Substitutions in a Nanobody Directed at a Type II Methyltransferase

The target, a type II methyltransferase: MTKLYNGDCRTIIKDIKPENCIVVTDPPFNVGYHYNSYSDNMAEADYYKMLDEVLSGQFVIIHYPESIYKLAIHKRQAPEKVVSWVYNSNTGKQHRDIAFFNIKPDFSKVRQPYKNPDDKRIAERIRGGAEGAKLYDWWEINQVKNVSKEKTEHPCQMPLEVMMNIIGILPEGYTILDPFMGSGTTGEACRLLERDFIGIELDRKYFKIAKNRIESLLF

The starting nanobody, numbered sequentially along the chain: QVQLVESGGGLVQAGGSLRLSCAASGLTLINYHVGWFRQAPGKEREFVAAIFLNGIIKYADSVKGRFTISRDNSKNTQYLQMNSLKPEDTAVYYCAAGSMSYSVRLEGFDYWGQGTQVTVSS

Co-folded model of the target and the binder:
Amino acid sequence: MTKLYNGDCRTIIKDIKPENCIVVTDPPFNVGYHYNSYSDNMAEADYYKMLDEVLSGQFVIIHYPESIYKLAIHKRQAPEKVVSWVYNSNTGKQHRDIAFFNIKPDFSKVRQPYKNPDDKRIAERIRGGAEGAKLYDWWEINQVKNVSKEKTEHPCQMPLEVMMNIIGILPEGYTILDPFMGSGTTGEACRLLERDFIGIELDRKYFKIAKNRIESLLF
Amino acid sequence: QVQLVESGGGLVQAGGSLRLSCAASGLTLINYHVGWFRQAPGKEREFVAAIFLNGIIKYADSVKGRFTISRDNSKNTQYLQMNSLKPEDTAVYYCAAGSMSYSVRLEGFDYWGQGTQVTVSS
């Protein structure tokens, strides 16, 4: 089951009243991007109040570490687990964290590629039936580049591998809710993992990108 | 030099079975999404089955329950077991591998074999 909504997430959530969900999202940054309306240049207190309303119960947030700390201070709650996602960047921000609140992820459910598959020890493990390396709590995964075959027109597209790992280590039996789905990477991962998904995107252009991307899968 | 080489194609009567093999060299399949596609004359290449890096397996609806994809990492080889074959399964079958996407789209696979013909007679 996949349900996609174009609109404000707080309004949509009040209308549909989703049950039995884990929220998984990469929310918009509050970075002082100037705009003719209120949308994404909020006072810091209002920004974290908005996040607190949308992120409750079991949730996963992908954000800069400093923002996750501020959210945790606002909620007076620490995350259960944090994963470091690292990548190359021309900026001073070369990683983001993935924070699991009220969730104990099971890293044994996902394997990652071997870095050195030709190493004799690793080759012996593969001959013995190994299906990949253990998933660590730090992931070196490149961001989606403009020249990537994966790239859409969305300016802040999340890599599919990151979302596959996140959702793959979550408990079964919950609907995945992404209130800021952007280009729909979370929804694509849910389709591959056969998870029920609810996606919400305010921007009509990005909603169309996400909808097309999720619906073009041939299974 | 990366190479994917299919084998096991041929002529079979409807209801019969074939097992396709795809041996890889120049890459280690355990680190790749692997899959099978097919192309009938006058049609576009279509997805058949894939094993993604995290072990997830997907099938096209037209082959689900009849075909089984598998991988032997120790032999660096993937397989497609095709049972209950129908004349509609007649096509050139291609094995593929990709590291960059969990997609079942052609763009998600970087390496391709030359193809092996499967012909199912009525």
């Amino acid at each position: 089951m996949t349900k996609l909504y174009n609109g404000d997430c707080r309004t949509i959530i009040k209308d549909i009243k989703p049950e039995n969900c884990i929220v998984v999202t990469d929310p918009p940054f509050n970075v002082g991007y100037h705009y003719n309306s209120y949308s994404d240049n909020m006072a810091e207190a209002d920004y974290y109040k908005m996040l607190d309303e949308v992120l409750s119960g079991q949730f996963v947030i992908i954000h800069y570490p400093e923002s996750i700390y501020k959210l945790a201070i606002h909620k007076r709650q620490a995350p259960e687990k944090v994963v470091s996602w690292v990548y190359n960047s021309n900026t001073g921000k070369q990683h983001r964290d993935i924070a699991f609140f009220n969730i104990k992820p099971d890293f044994s459910k996902v394997r990652q590629p071997y870095k050195n598959p030709d190493d004799k020890r690793i080759a012996e493990r593969i001959r013995g039936g190994a299906e990949g390396a253990k998933l660590y709590d730090w992931w070196e995964i490149n961001q989606v580049k403009n020249v990537s075959k994966e790239k859409t027109e969305h300016p802040c597209q999340m890599p599919l591998e990151v979302m596959m790992n996140i959702i793959g280590i979550l408990p079964e039996g919950y609907t995945i809710l992404d209130p800021f789905m952007g280009s729909g990477t979370t929804g694509e991962a849910c389709r591959l993992l056969e998870r029920d998904f609810i996606g919400i995107e305010l921007d009509r252009k990005y909603f169309k990108i996400a909808k097309n991307r999720i619906e073009s899968l041939l299974f | 030099q990366v190479q994917l080489v299919e084998s096991g194609g041929g002529l079979v009567q409807a209801g019969g079975s074939l097992r396709l093999s795809c041996a890889a060299s120049g890459l280690t399949l355990i680190n790749y999404h692997v899959g099978w596609f097919r192309q009938a004359p006058g049609k576009e290449r279509e997805f058949v089955a894939a094993i993604f890096l995290n072990g997830i397996i997907k099938y096209a609806d037209s082959v689900k329950g009849r075909f089984t994809i598998s991988r032997d990492n120790s032999k660096n080889t993937q397989y497609l077991q095709m049972n209950s074959l129908k004349p509609e399964d007649t096509a050139v079958y291609y094995c593929a591998a990709g590291s960059m996407s969990y997609s079942v789209r052609l763009e998600g696979f970087d390496y391709w074999g030359q193809g092996t013909q499967v012909t199912v007679s009525s």

All structures and changes in binding described here are predictions, not measurements.

1. The mutant L53P/D110R is predicted to be neutral. In CDR2, position 53 gives up its contact with target P113, while in CDR3 the charge reversal removes a salt bridge to target K149. Binder N54 gains contacts with target V110 and R111, which may offset these losses. The starting design remains the incumbent.

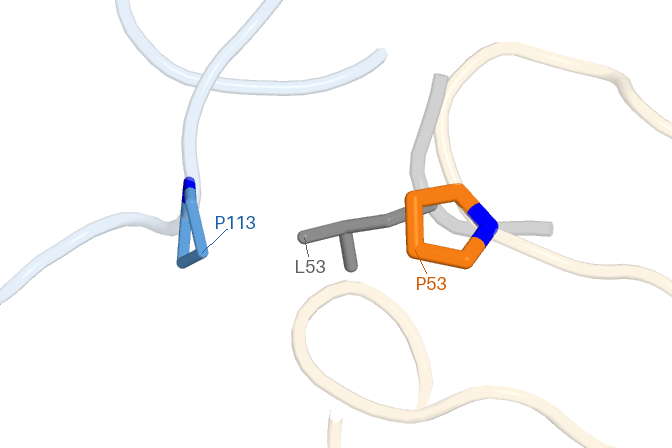
L53P near target P113, with the old side chain in gray, the new one in orange and target residues in blue. These views use one predicted model apiece and draw its polar contacts as dashes; the description keeps to bonds found in a majority of the models.

2. I30E/Y102V ranks far lower, and no reliable pose emerges. In the incumbent, I30 of CDR1 rests against target Y114, I126 and E131, and Y102 of CDR3 covers target L160, E161 and M164. Glutamate could be repelled by E131, and valine offers less surface than an aromatic ring; either might be responsible.

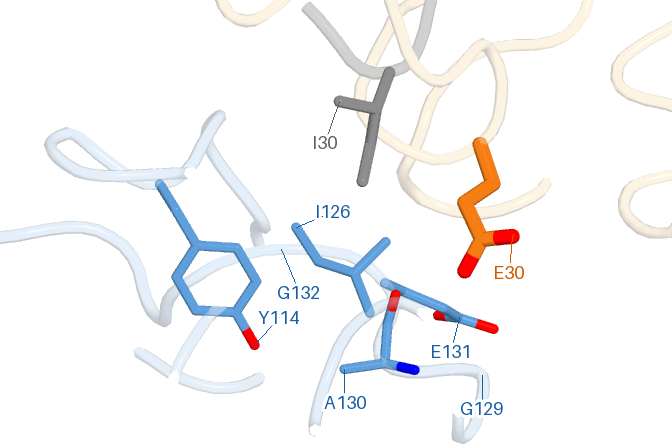
I30E with target Y114, I126 and E131.

3. I56R/Y102M is much less likely to bind, by the model, which cannot place it with confidence. Binder I56 touches target L193, a nonpolar partner ill suited to arginine. Methionine keeps position 102 hydrophobic but, like valine, lacks the ring that may matter there.

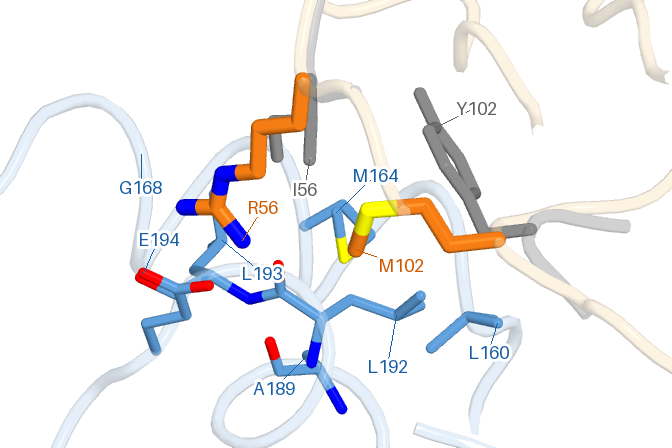
Y102M and I56R, overlaid on the incumbent's pose, with target L160, M164, L192 and L193.

4. Y59L/R105S is predicted to impair binding and leaves the pose uncertain. Binder Y59 only grazes target F219, whereas R105 forms a salt bridge with target E188 and a hydrogen bond with S216. Losing the long, charged side chain seems the likelier cause, even though it lies near the target's like-charged R213.

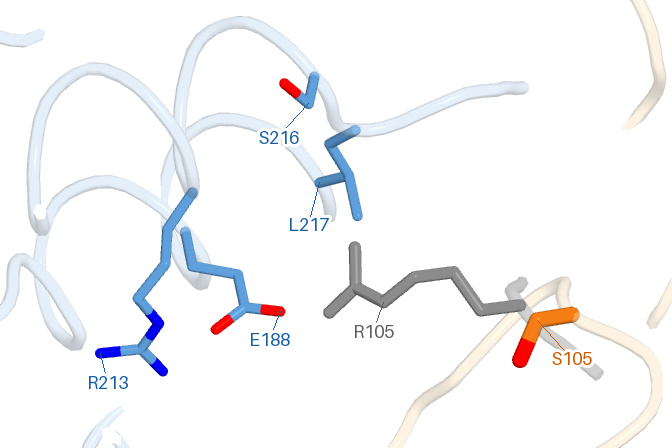
R105S with target E188, R213 and S216.

5. With N31S/K58R/D110Y, predicted affinity falls sharply and no pose is well defined. The substitutions put at risk N31's hydrogen bond to the backbone of target Y114, D110's salt bridge to target K149, and K58's bonds to target E194 and the L192 backbone. Arginine preserves the charge at 58 but not the shape; its individual effect is unknown.

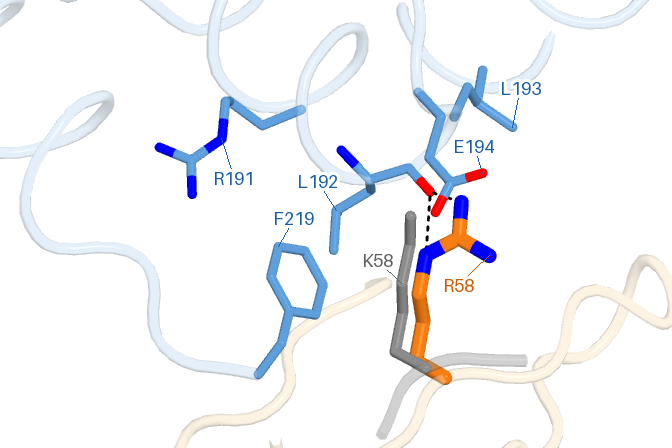
K58R with target L192, E194 and F219.

6. L53H/V104A is predicted to be beneficial and becomes the incumbent. Histidine trades contact with target P113 for a hydrogen bond to the backbone of target R111. Where valine leaned on target L218 and F219, alanine touches L192 and F219, and its backbone hydrogen-bonds to target E188 and the L218 backbone. The smaller side chain plausibly lets CDR3 settle closer. The binder's framework residues F37 and F47 also reach L218.

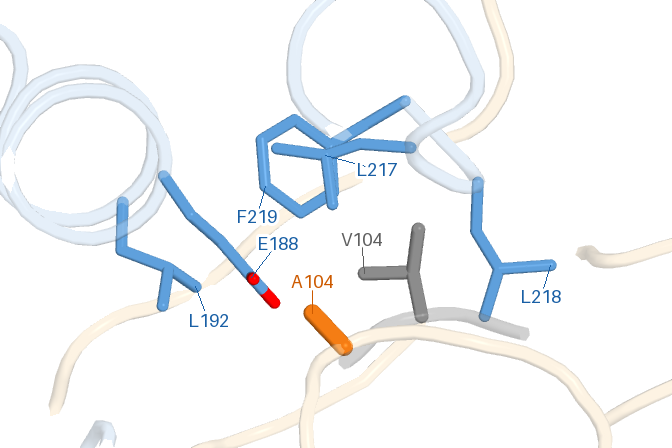
V104A with target E188, L192, L218 and F219.

7. R105G/D110E ranks lower and is not kept. Glycine cannot reproduce R105's salt bridge to target E188, its hydrogen bond to the R213 backbone or its packing against R213 and L217. Despite keeping its charge, binder E110 does not hold the bridge to target K149. Since that bridge was lost without net cost in the first mutant, the arginine is the stronger suspect.

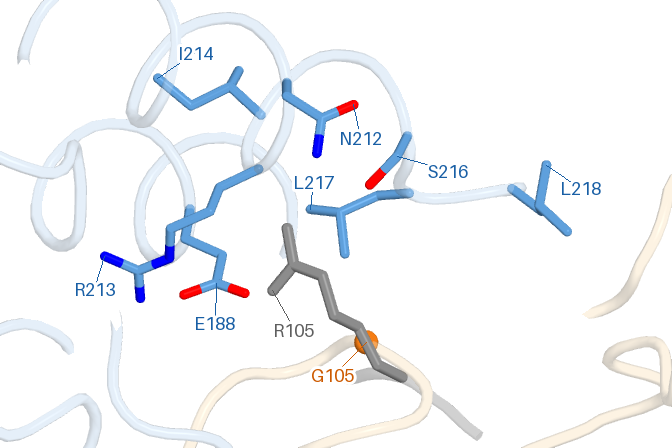
R105G with target E188, R213 and L217.

8. N54L/E107D is predicted to improve binding and is carried forward. Leucine gives up asparagine's hydrogen bond to the backbone of target R111 but lies against target V110 and M164, nonpolar partners that suit it. Binder H53 and M100 gain contact with target E161, and S101 with target P159. Position 107 stays peripheral, so the leucine probably contributes more.

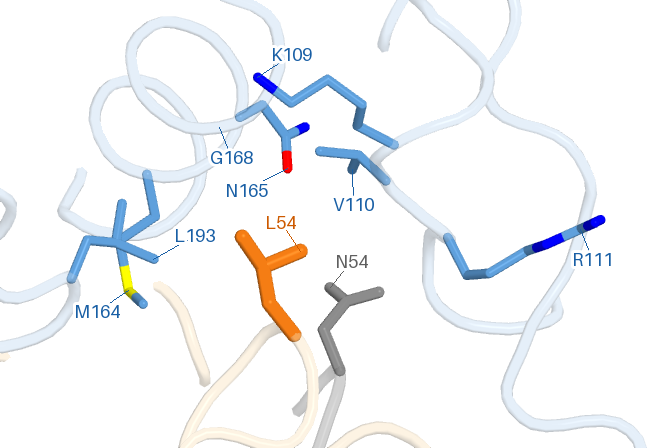
N54L with target V110, R111 and M164.

9. H53V/K58E/A104L is predicted to be strongly deleterious, with no dependable pose. Valine cannot supply the side-chain hydrogen bond that H53 now makes with target N165. Glutamate at 58 would face target E194, turning attraction into repulsion, and leucine at 104 may crowd the close backbone approach to target L218. Any of these could contribute.

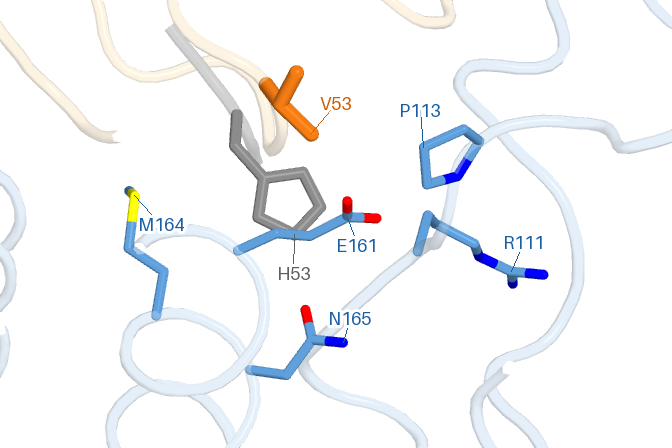
H53V, overlaid on the incumbent's pose, with target P113, E161, M164 and N165.

10. Predicted affinity falls steeply for F52R/D107Q. Binder F52 lies against target L192 and F219; arginine retains only L192 and brings a charge to a hydrophobic patch. Nearby, binder H53 loses its hydrogen bond to target N165. Position 107 remains marginal, which points to the loss of phenylalanine as the main cost.

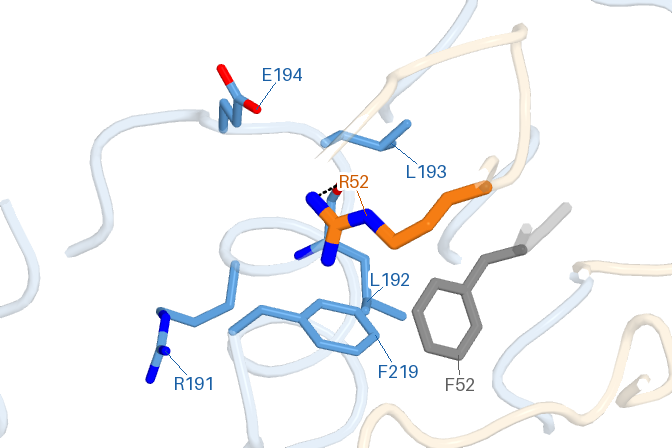
F52R with target L192 and F219.

11. H53Y/S103N ranks far below the incumbent. Tyrosine keeps histidine's partners, including the hydrogen bond to target N165. Asparagine, however, loses the hydrogen bonds that S103 makes to target E188 and, through its backbone, to E150. The backbone bond between binder M100 and target E161 also disappears, suggesting that the larger residues unseat CDR3.

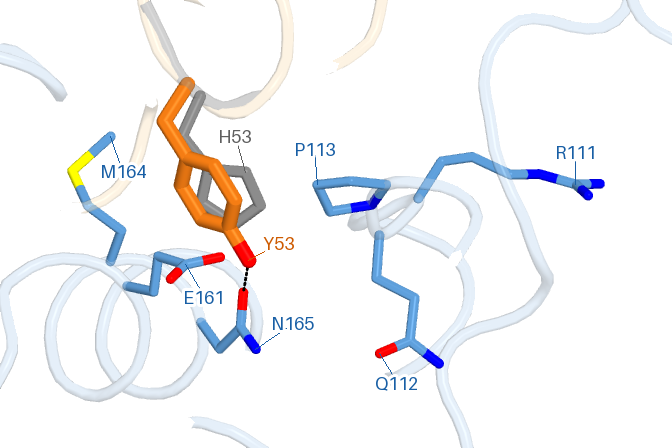
H53Y with target P113, E161, M164 and N165.

12. The model finds I30Y/L54A/L106T much less likely to bind. Tyrosine gains hydrogen bonds to the backbone of target Y114 and E131, but neighboring binder residues T28 and N31 lose contacts. Alanine appears too short to reach target V110 and M164 as leucine did, and position 106 only brushes target L218 either way. The new hydrogen bonds evidently do not make up for the losses.

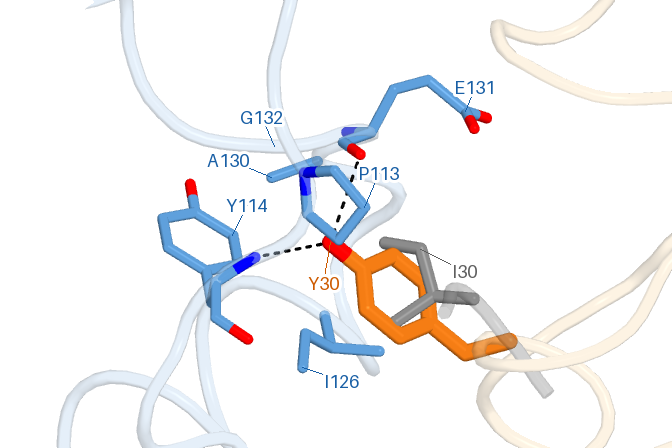
I30Y with target Y114, I126 and E131.

13. Predicted affinity rises with I30S/I56V/M100R, the new incumbent. Arginine keeps methionine's backbone hydrogen bond with target E161 and adds a salt bridge to its side chain, a plausible source of the gain. Valine retains target L192 but releases L193, which binder L54 now touches. Serine makes no lasting contact, and binder T28 and N31 lose contacts too, so CDR1's hold appears dispensable here.

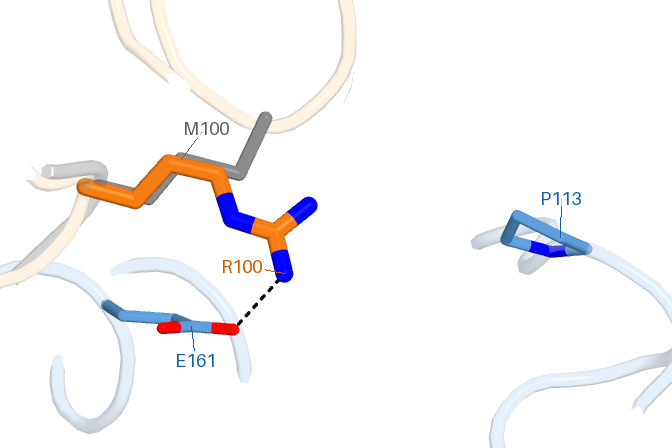
M100R with target P113 and E161.

14. H53Y/L54Y/S101T is predicted to impair binding severely. Y54 retains leucine's partners and takes over hydrogen bonding to target N165, while Y53 keeps only target M164. Threonine loses serine's contact with target P159 and its backbone bond to L160, and binder R100 loses its hold on target E161. The added bulk may displace this stretch of CDR3.

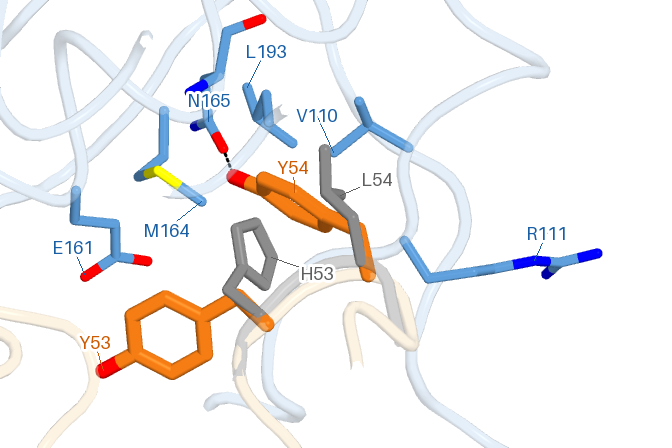
L54Y and H53Y, with the incumbent overlaid on the mutant's pose, beside target V110, M164, N165 and L193.

15. L54I/S101N ranks much lower. Isoleucine keeps target V110 but misses M164 and L193, perhaps because it branches closer to the backbone than leucine. Asparagine preserves serine's contacts and adds a hydrogen bond to the backbone of target N142, so the contacts reveal no fault at 101. The reduced packing at 54 is the more visible cost, though it is not tested alone.

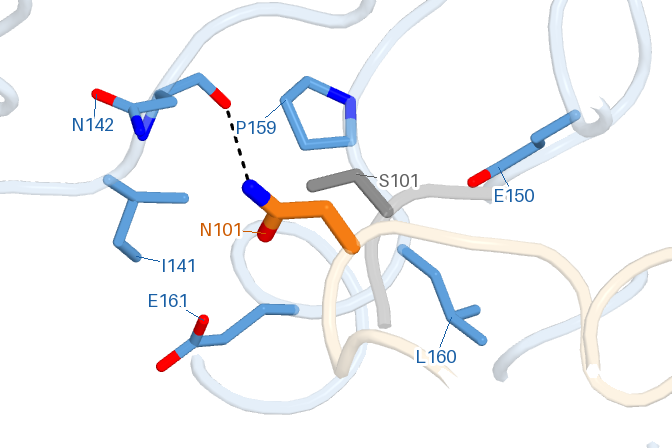
S101N with target N142, P159 and L160.

The best design is the thirteenth mutant, which carries I30S/L53H/N54L/I56V/M100R/V104A/E107D and ranks far above the start in predicted binding: QVQLVESGGGLVQAGGSLRLSCAASGLTLSNYHVGWFRQAPGKEREFVAAIFHLGVIKYADSVKGRFTISRDNSKNTQYLQMNSLKPEDTAVYYCAAGSRSYSARLDGFDYWGQGTQVTVSS

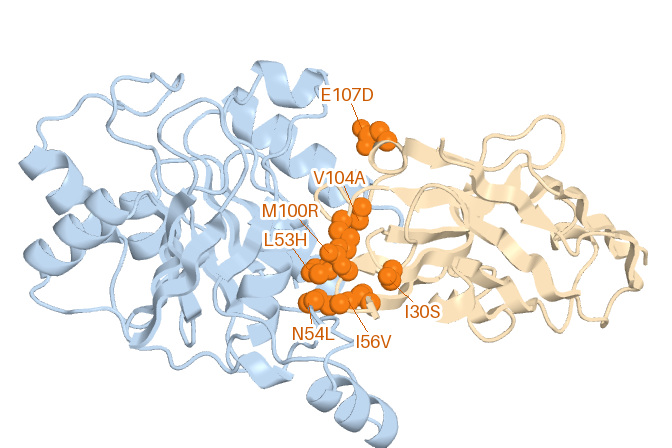
The final complex, with the target in pale blue, the binder in pale orange and the side chains that differ from the start as orange spheres.

The predictions favor an interface carried by CDR2 and CDR3, although every mutant combines substitutions and each positional preference is therefore an inference. The target's hydrophobic surfaces call for matching shapes: binder F52 against L192 and F219, binder L54 across V110, M164 and L193, and binder F37, F47 and F109 around L218. Its polar groups favor histidine at 53 for N165, lysine at 58 for E194, arginine at 100 for E161, and arginine at 105, which finally pairs with target E150 and lies along R213 and L217.

Small residues are favored at binder positions 101, 103 and 104, where backbone and serine hydrogen bonds reach target L160, E188 and L218. Tyrosine at 102 is best retained, though it makes no prominent contact in the final model. The predictions argue against enlarging those small residues, placing tyrosine at 53, replacing L54, introducing charge at 52, reversing it at 58 or shortening R105.